# Nanobody design against CbpM

The target is the chaperone modulatory protein CbpM from Burkholderiales.

Target sequence: MAFSNPPSSVRRHFTVEAELLDRDALDIESLAHTCSVSAEWVVERVESGLLGAESEGGGRAAWRFTSTQVVRARRIARLERDMDANPELAALVSDLVEEVQALRRQLHGS

Starting nanobody, numbered sequentially along the chain: DVQLVESGGGLVQPGGSLRLSCAASESISSILLMAWYRQGPGEQRELVAVINLLGSTRYADSVKGRFTISRDNAKNMVYLLMSNLRPEDTAVYYCNRGSKEPWGQGTQVTVSS

Computed backbone of the complex, before any changes:
């Protein structure tokens, strides 16, 4: 094994990157409300891969959205609404923001 | 209309590995998102793995740590490396640009104990 599993030695940072289920994780309806979008908007973007959701295999009703996923969804919704970005462009911008944030954390913590 | 052709499926024992391939009819270098989906017997198609233009990846919880998606833009290929396969991974696997018609024929993966 190139890097250890116990996960403690090499990629502790990766375990922080793992999206843990938040106690206050939102369901589809709550996320839609927070983003001022429809539940259908949320479903379409999860199914196309533009948004992630936590699930234990229970279908759409079991989807939950961690705080990180909520922040991403709000950014996508705002880009679509305020800048007329199509969903794929909004998701790309969000990917770039997340990558820059991750790189800055890596540089600061190195 | 980018045509996507899946291959690499087969019969494998639990704990085994397979690499699925997705060949694109056109350049994928500017395609923002490529994904693998799967559909088990009597089930709805579900998203398994995603890779974006930057190479960042996301996975369904059921496959995290066992599956790896990658893209080779020079070869117009997307791959799914599946390790530590389980019977519940049995499904037809599809490559897609994010749940967009048309779907390919898929490639059957059967994990038999």
């Amino acid at each position: 094994m190139a890097f250890s599993n116990p996960p403690s030695s090499v990629r502790r940072h990766f375990t922080v990157e793992a999206e843990l289920l938040d106690r206050d994780a939102l369901d589809i309806e709550s996320l839609a409300h927070t983003c001022s979008v429809s539940a259908e908007w949320v479903v379409e973007r999860v199914e196309s891969g533009l948004l992630g959701a936590e699930s234990e295999g229970g279908g759409r009703a079991a989807w939950r959205f961690t705080s990180t996923q909520v922040v991403r969804a709000r950014r996508i919704a705002r880009l679509e609404r305020d800048m007329d970005a199509n969903p794929e462009l909004a998701a790309l911008v969000s990917d770039l923001v997340e990558e820059v944030q991750a790189l800055r954390r890596q540089l600061h913590g190195s | 209309d980018v045509q996507l052709v899946e291959s690499g499926g087969g019969l494998v024992q639990p704990g085994g590995s397979l690499r699925l391939s997705c060949a694109a009819s056109e350049s994928i270098s500017s395609i923002l998102l490529m994904a693998w989906y799967r559909q088990g017997p009597g089930e709805q198609r579900e998203l398994v793995a995603v890779i974006n233009l930057l190479g960042s990846t996301r996975y369904a919880d059921s496959v995290k740590g066992r599956f790896t998606i990658s893209r080779d833009n020079a070869k117009n290929m997307v791959y799914l490396l599946m390790s530590n396969l389980r019977p519940e991974d049995t499904a037809v696997y599809y490559c897609n640009r994010g749940s967009k018609e048309p779907w390919g024929q898929g490639t059957q993966v059967t994990v038999s104990s």

All structures and effects on binding described here are computed rather than measured.

## CDR2 and CDR3 around target Glu47 to Gly49

Trial 1 makes Ser99Thr in CDR3, and the modelled interface deteriorates sharply. Binder Ser99 only grazes target Glu47 and Ser48, and with threonine the nanobody has no reliable placement. Branching close to the backbone may be awkward here, but such light contacts do not explain so large an effect.

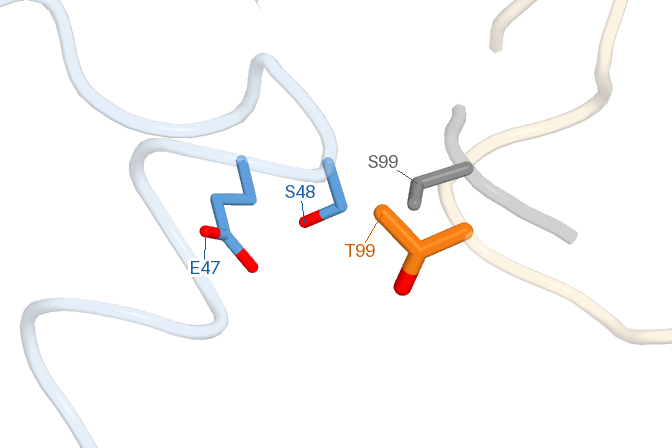
Ser99Thr beside target Glu47 and Ser48, with the old side chain in gray, the new one in orange and target residues in blue. These views use one predicted model apiece and draw its polar contacts as dashes; a bond that most other predictions lack is treated as absent in the text.

In trial 2, Arg58Tyr in CDR2 is computed to be highly unfavorable. The arginine hydrogen-bonds to the backbone of target Gly49, although it lies near the like charge of target Arg72. Tyrosine removes that charge but leaves the binding mode uncertain, suggesting that arginine's long, flexible hydrogen-bond donor outweighs any repulsion.

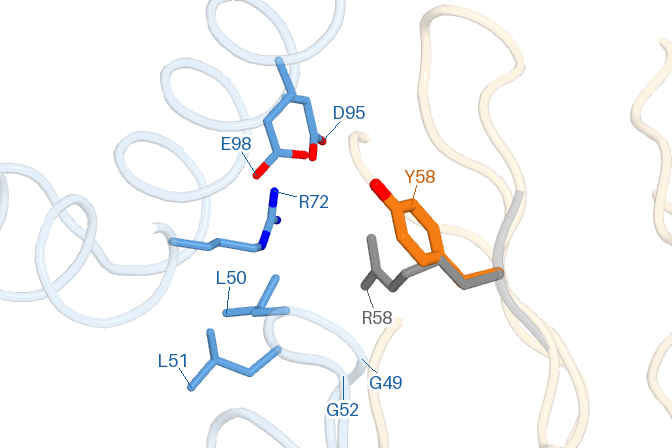
Arg58Tyr, laid onto the earlier design's pose, with target Gly49 to Gly52 and Arg72.

Trial 3 pairs Leu54Phe with Arg58Glu in CDR2, and predicted affinity decreases steeply. In the incumbent, Leu54 rests against target Asp95 and Leu96. Glutamate might complement target Arg72, but its side chain cannot donate a hydrogen bond to target Gly49. No dependable pose emerges, and the two effects cannot be separated.

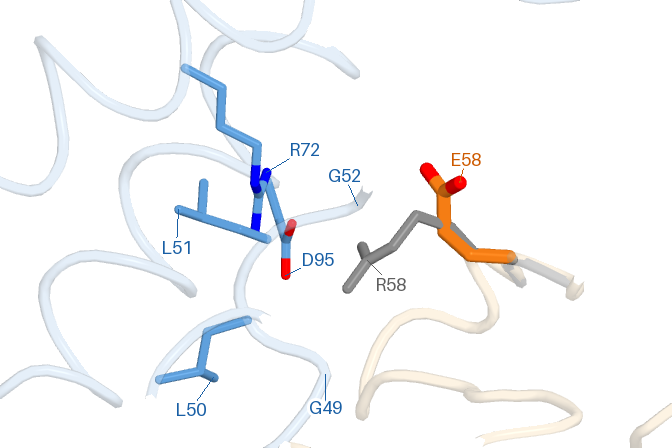
Arg58Glu, superposed on the earlier design's pose, near target Gly49, Arg72 and Asp95.

Val50Ile and Ser99Asp, in trial 4, are predicted to destabilize the complex severely. Binder Val50 in CDR2 brushes target Gly49, while Ser99 lies by target Glu47. Extra bulk at the first site or acid facing acid at the second could be responsible, but the variant's position is too uncertain to tell.

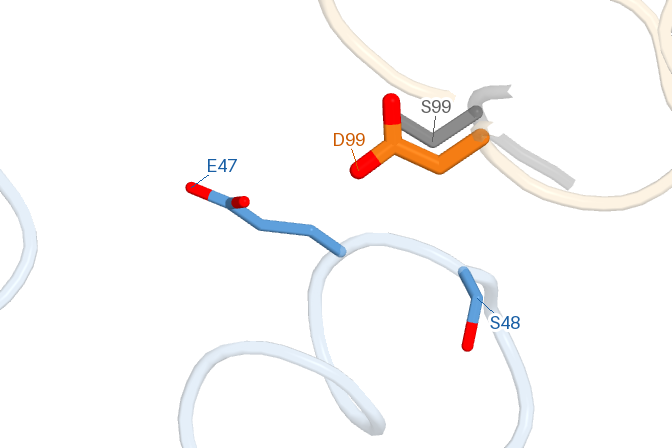
Ser99Asp with target Glu47 and Ser48.

Trial 5, Arg58Pro, is expected to reduce affinity greatly. Proline cannot replace the hydrogen bond to target Gly49 and may also distort the binder's backbone. Again no convincing pose forms, and the starting design remains the incumbent.

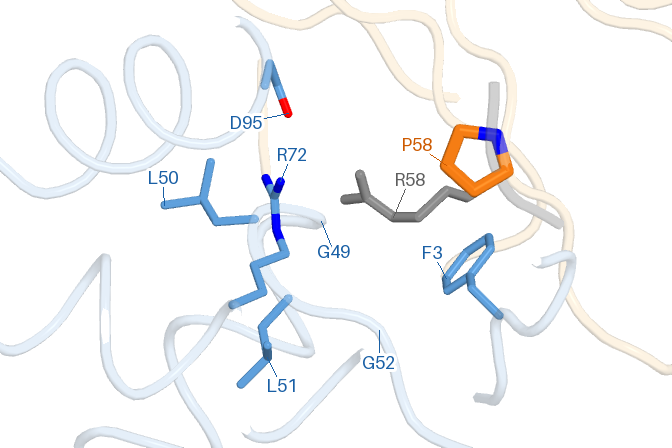
Arg58Pro with target Gly49 to Gly52 and Arg72.

With Asn52Arg and Ser99Lys in trial 6, the modelled interface improves. In CDR2, Asn52 hydrogen-bonds to target Asp95, whereas Arg52 reaches the backbone of target Gly49 and Leu50, despite nearby target Arg72. Binder Lys99 lies against target Glu47 and Ser48 and forms a salt bridge with the glutamate. Binder Arg58 also shifts from target Gly49 to the Ala53 backbone and a salt bridge with Glu54. Long basic side chains plausibly suit this acidic surface, though neither substitution is tested alone. Both are carried forward.

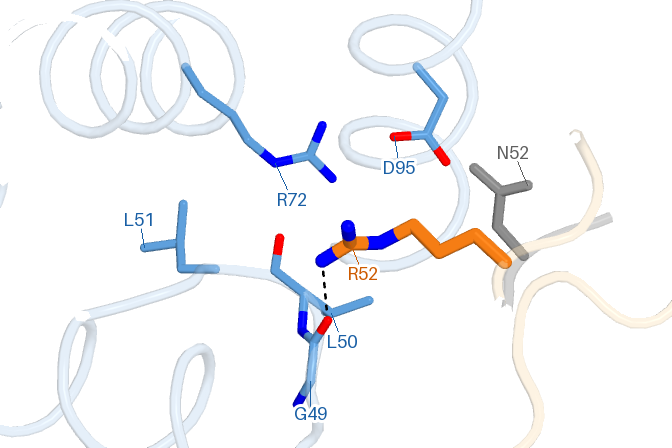
Asn52Arg among target Gly49, Leu50, Arg72 and Asp95.

Trial 7 adds Ser56Pro in CDR2, and predicted affinity increases. Neither residue makes lasting contact with the target, but the neighbors rearrange. Binder Arg52 trades its bond to target Gly49 for a salt bridge with target Asp95, and Arg58 returns from target Ala53 and Glu54 to Gly49. Proline may act indirectly by restricting the loop's shape. It joins the incumbent.

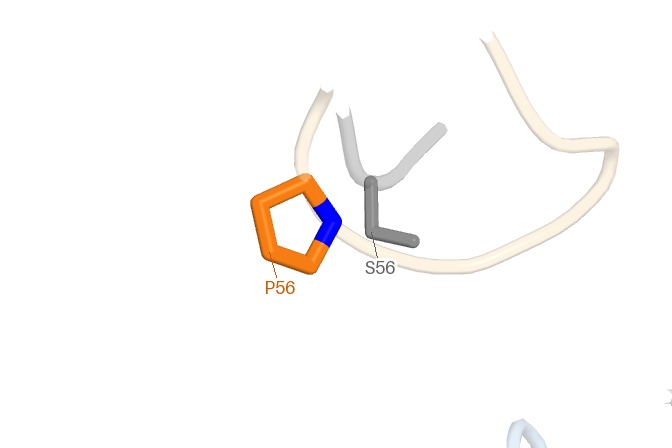
Ser56Pro, with no target residue close enough to be drawn.

## CDR1 and CDR3 between target Ser48 and Glu88

Gly98Gln in CDR3, trial 8, is computed to be strongly unfavorable. The glycine just skims target Ser48, while glutamine presses against target Leu50 and Glu88. Added contact is evidently not enough: the site may lack room for a side chain, or the loop may need glycine's backbone freedom.

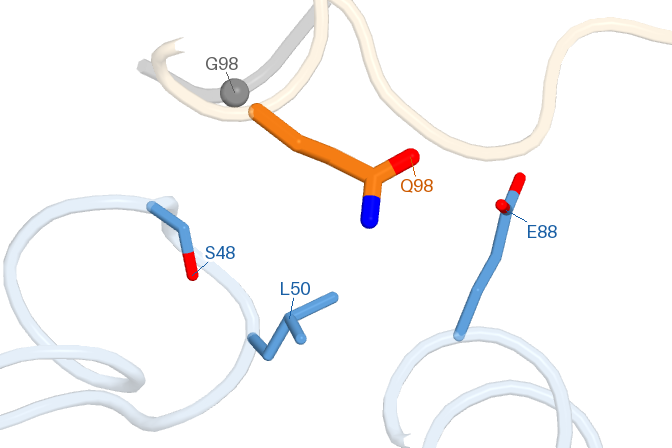
Gly98Gln with target Ser48, Leu50 and Glu88.

Trial 9 combines Leu33Asn and Gly98Ser, and the modelled interface deteriorates markedly. Leu33 in CDR1 covers target Gly49; asparagine instead bonds to the backbone of target Ser48 and touches Leu50. Binder Ser98 hydrogen-bonds to target Glu88, which also gains a salt bridge from binder Arg97, and binder Val50 settles against target Gly49. These gains may not repay the cost of burying polar groups or losing the glycine.

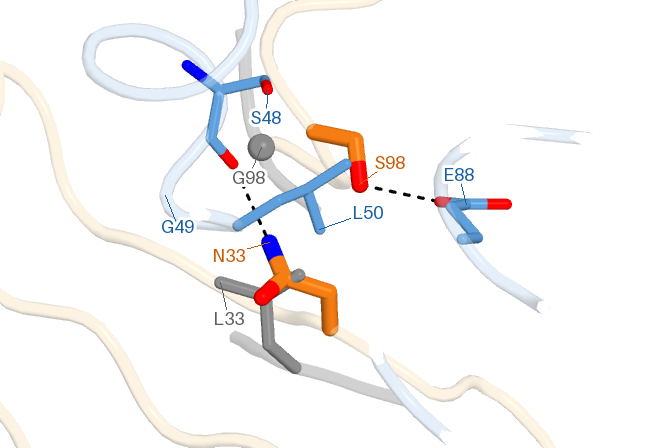
Leu33Asn and Gly98Ser with target Ser48, Gly49, Leu50 and Glu88.

## The loops along the target helix from Glu88 to Glu99

In trial 10, Leu54Arg with Gly98Ala is expected to reduce affinity. Arg54 keeps leucine's contact with target Leu96 and adds a salt bridge to target Glu99. Ala98 lightly meets target Ser48 and Glu88, and binder Leu33 gains contact with target Leu50. These contacts do not explain the loss. Removing the glycine is a plausible cause, but it is not isolated.

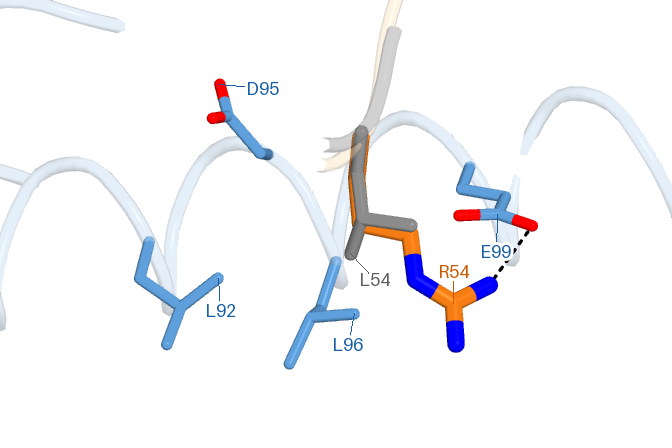
Leu54Arg with target Leu92, Asp95, Leu96 and Glu99.

Trial 11 makes Arg52Gly and Leu53Ala in CDR2, which together are predicted to destabilize the complex. Arginine's packing and salt bridge with target Asp95 disappear, as does leucine's faint contact with target Leu92. Neither small replacement engages the target, and relief from the charge of target Arg72 apparently does not compensate.

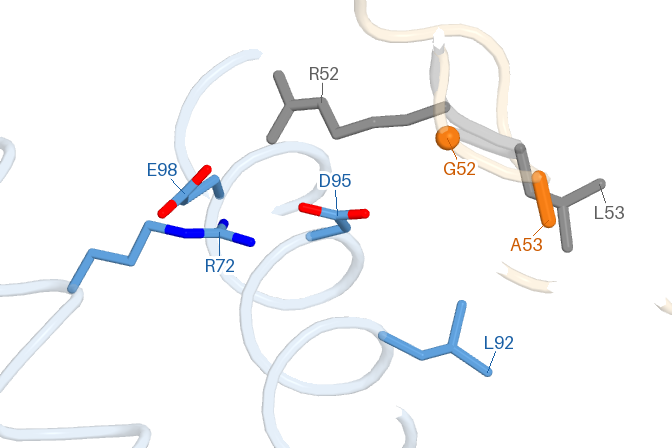
Arg52Gly and Leu53Ala with target Arg72, Leu92, Asp95 and Glu98.

With Gly98Thr and Lys99Gln in trial 12, predicted affinity decreases sharply. Threonine packs against and hydrogen-bonds to target Glu88, beyond glycine's reach. Glutamine lies along target Glu47 and Ser48 but lacks the charge for lysine's salt bridge to Glu47. The lost charge, the lost glycine or both could account for the drop.

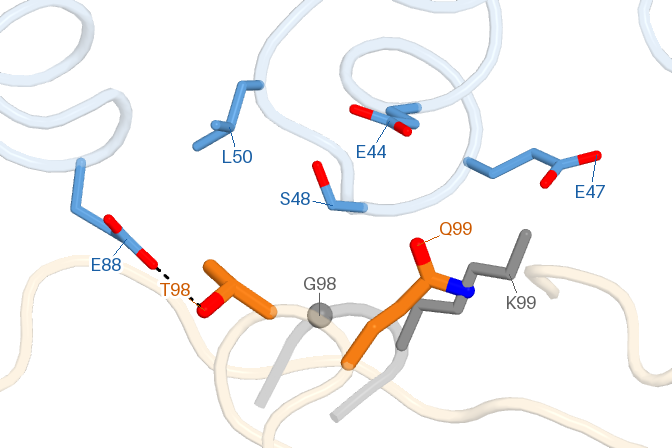
Gly98Thr and Lys99Gln with target Glu47, Ser48, Leu50 and Glu88.

Trial 13, Leu32Ile with Leu53Val, leaves predicted affinity essentially unchanged. Ile32 in CDR1 sits against target Glu88 and Leu92 just as leucine does, and Val53 keeps a marginal contact with target Leu92. These conservative swaps appear to preserve the packing. The design from trial 7 stays the incumbent.

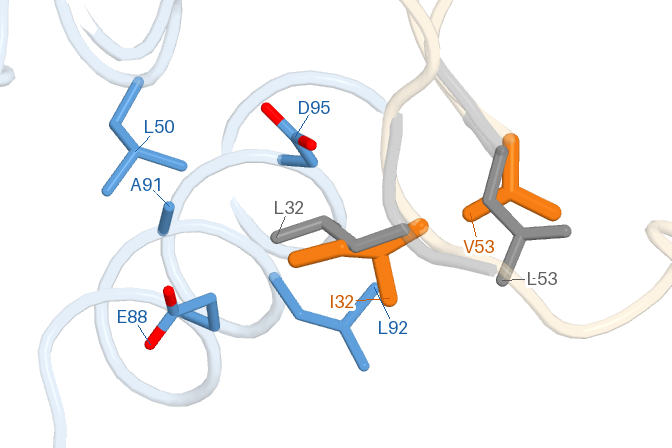
Leu32Ile and Leu53Val with target Glu88, Ala91, Leu92 and Asp95.

Trial 14, Leu32Ile with Leu54Ile, is computed to be favorable. Ile32 again keeps its contacts, while Ile54 extends from target Leu96 to Asp95 and Glu99 as well. Elsewhere, binder Leu33 meets target Leu50, and binder Arg52 gains a salt bridge with target Glu98. The altered branching may seat the loops more closely against the helix. Both substitutions enter the incumbent.

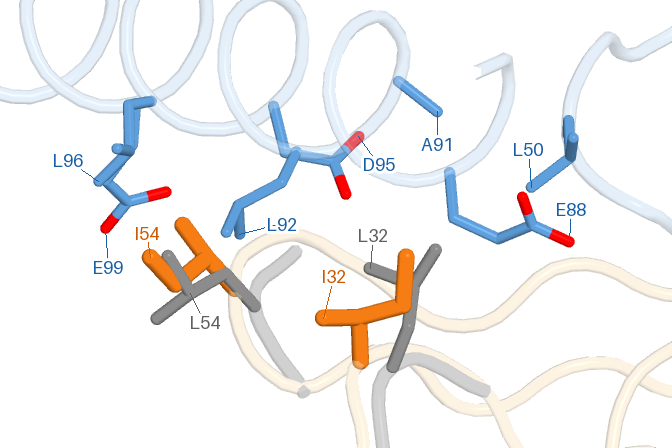
Leu32Ile and Leu54Ile with target Glu88, Leu92, Asp95, Leu96 and Glu99.

## The CDR2 turn and the contacts around target Gly49

In trial 15, Gly55Asn in CDR2 is predicted to destabilize the complex. Glycine grazes target Glu99, whereas asparagine finds no steady partner. Binder Arg52 loses its bridge to target Glu98, framework Asp61 loses a hydrogen bond to the backbone of target Ser55, and binder Lys99 comes near the like charge of target Arg60. Such scattered changes suggest that altering the turn shifts the wider fit.

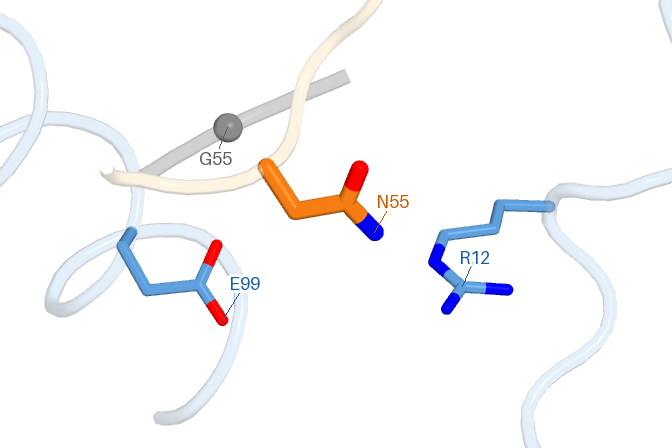
Gly55Asn with target Arg12 and Glu99.

Trial 16 introduces Arg58Lys and Gly98Lys, and the modelled interface deteriorates severely. Lys58 retains the positive charge but not the hydrogen bond to target Gly49. Lys98 leans on target Glu88, which loses its salt bridge with binder Lys100, and the bridge from binder Arg52 to target Glu98 also goes. Positive charge seems to help only where the geometry fits, though neither substitution can be blamed alone.

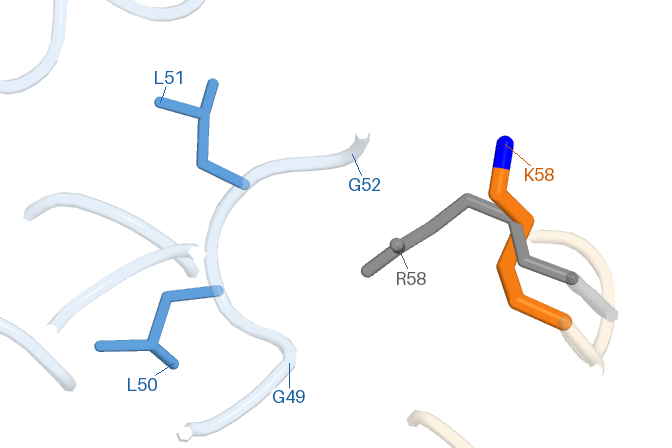
Arg58Lys with target Gly49, Leu50, Leu51 and Gly52.

The reversion Ile54Leu in trial 17 is computed to be roughly neutral. Leucine keeps the contact with target Leu96 but gives up those with Asp95 and Glu99, so isoleucine's wider footprint appears to matter little. This hints that Ile32 contributes in trial 14, although the neutral pair in trial 13 leaves that uncertain. The incumbent keeps Ile54.

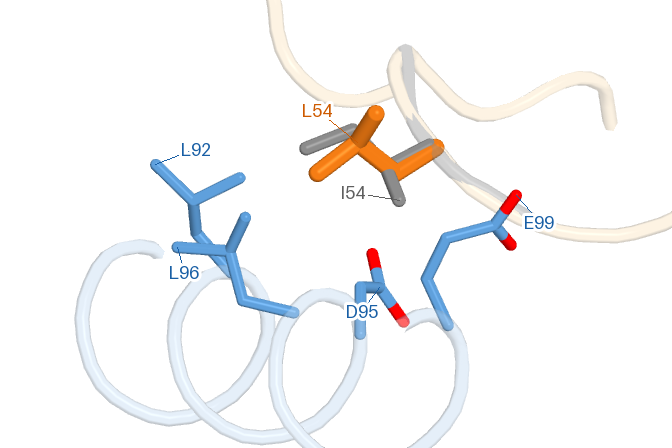
Ile54Leu with target Leu92, Asp95, Leu96 and Glu99.

Leu33Phe, in trial 18, is expected to reduce affinity greatly. Leucine fits against target Gly49 and Leu50, and phenylalanine touches these and Ser48 too. No lost contact explains the result, but the rigid ring may be too bulky so close to the target's backbone.

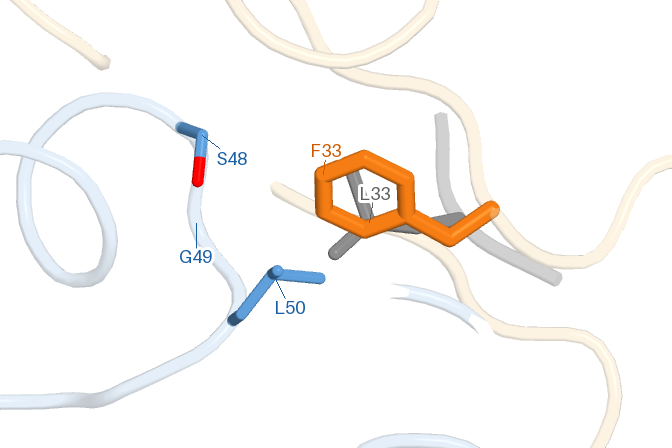
Leu33Phe with target Ser48, Gly49 and Leu50.

Trial 19 makes Gly55Ile, and predicted affinity decreases steeply. In place of glycine's light touch on target Glu99, isoleucine contacts target Asp95, while binder Arg52 loses its bridge to target Glu98. Polar and hydrophobic replacements both break that bridge, which suggests that the turn depends on glycine's small size or flexibility.

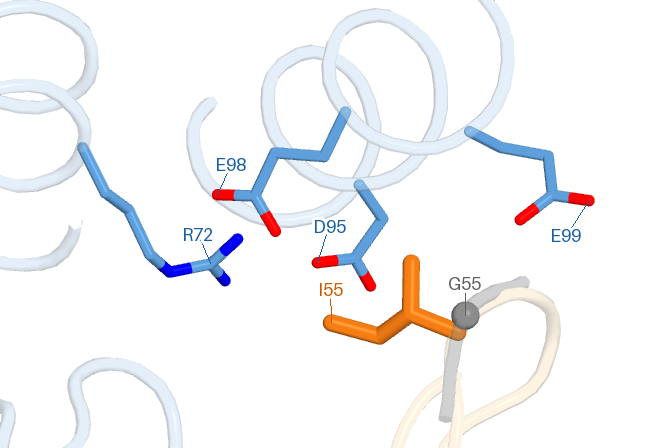
Gly55Ile with target Arg72, Asp95, Glu98 and Glu99.

## The whole interface

The best design overall is the incumbent from trial 14, carrying Leu32Ile, Asn52Arg, Leu54Ile, Ser56Pro and Ser99Lys. Its interface is modelled with confidence and is computed to be far more favorable than that of the starting design.

Final sequence: DVQLVESGGGLVQPGGSLRLSCAASESISSIILMAWYRQGPGEQRELVAVIRLIGPTRYADSVKGRFTISRDNAKNMVYLLMSNLRPEDTAVYYCNRGKKEPWGQGTQVTVSS

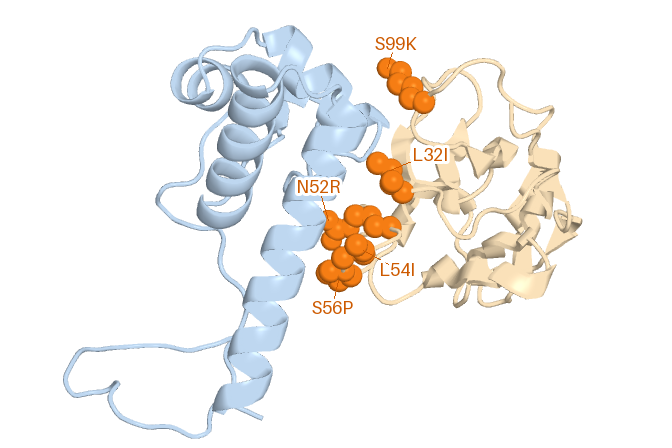
The whole final complex, with the target in pale blue, the binder in pale orange and the side chains that differ from the start as orange spheres.

The predictions favor basic side chains placed to reach the target's acids: binder Arg52 for target Asp95 and Glu98, Lys99 for target Glu47, Lys100 for target Glu88, and framework Lys64 for target Glu54. They also favor arginine at binder position 58, where it hydrogen-bonds to the backbone of target Gly49. Framework Tyr37 and Asp61 bond to the target backbone at Glu47 and Ser55, respectively, though like Lys64 and Lys100 they are never varied.

For packing, the predictions favor medium aliphatic side chains: Leu33 over target Gly49 and Leu50, Ile32 against target Glu88 and Leu92, and isoleucine or leucine at position 54 against target Leu96. Binder Gly55, Pro56 and Gly98 are preferred despite little or no contact, probably because they shape the loops or leave room for a close approach.

The changes to avoid, according to the predictions, are adding a side chain at binder position 55 or 98, replacing Arg58, placing phenylalanine at 33 or threonine at 99, and truncating Arg52 and Leu53 together. A new hydrogen bond or salt bridge does not by itself raise predicted affinity, and none makes up for the changes in variants that lose Gly98.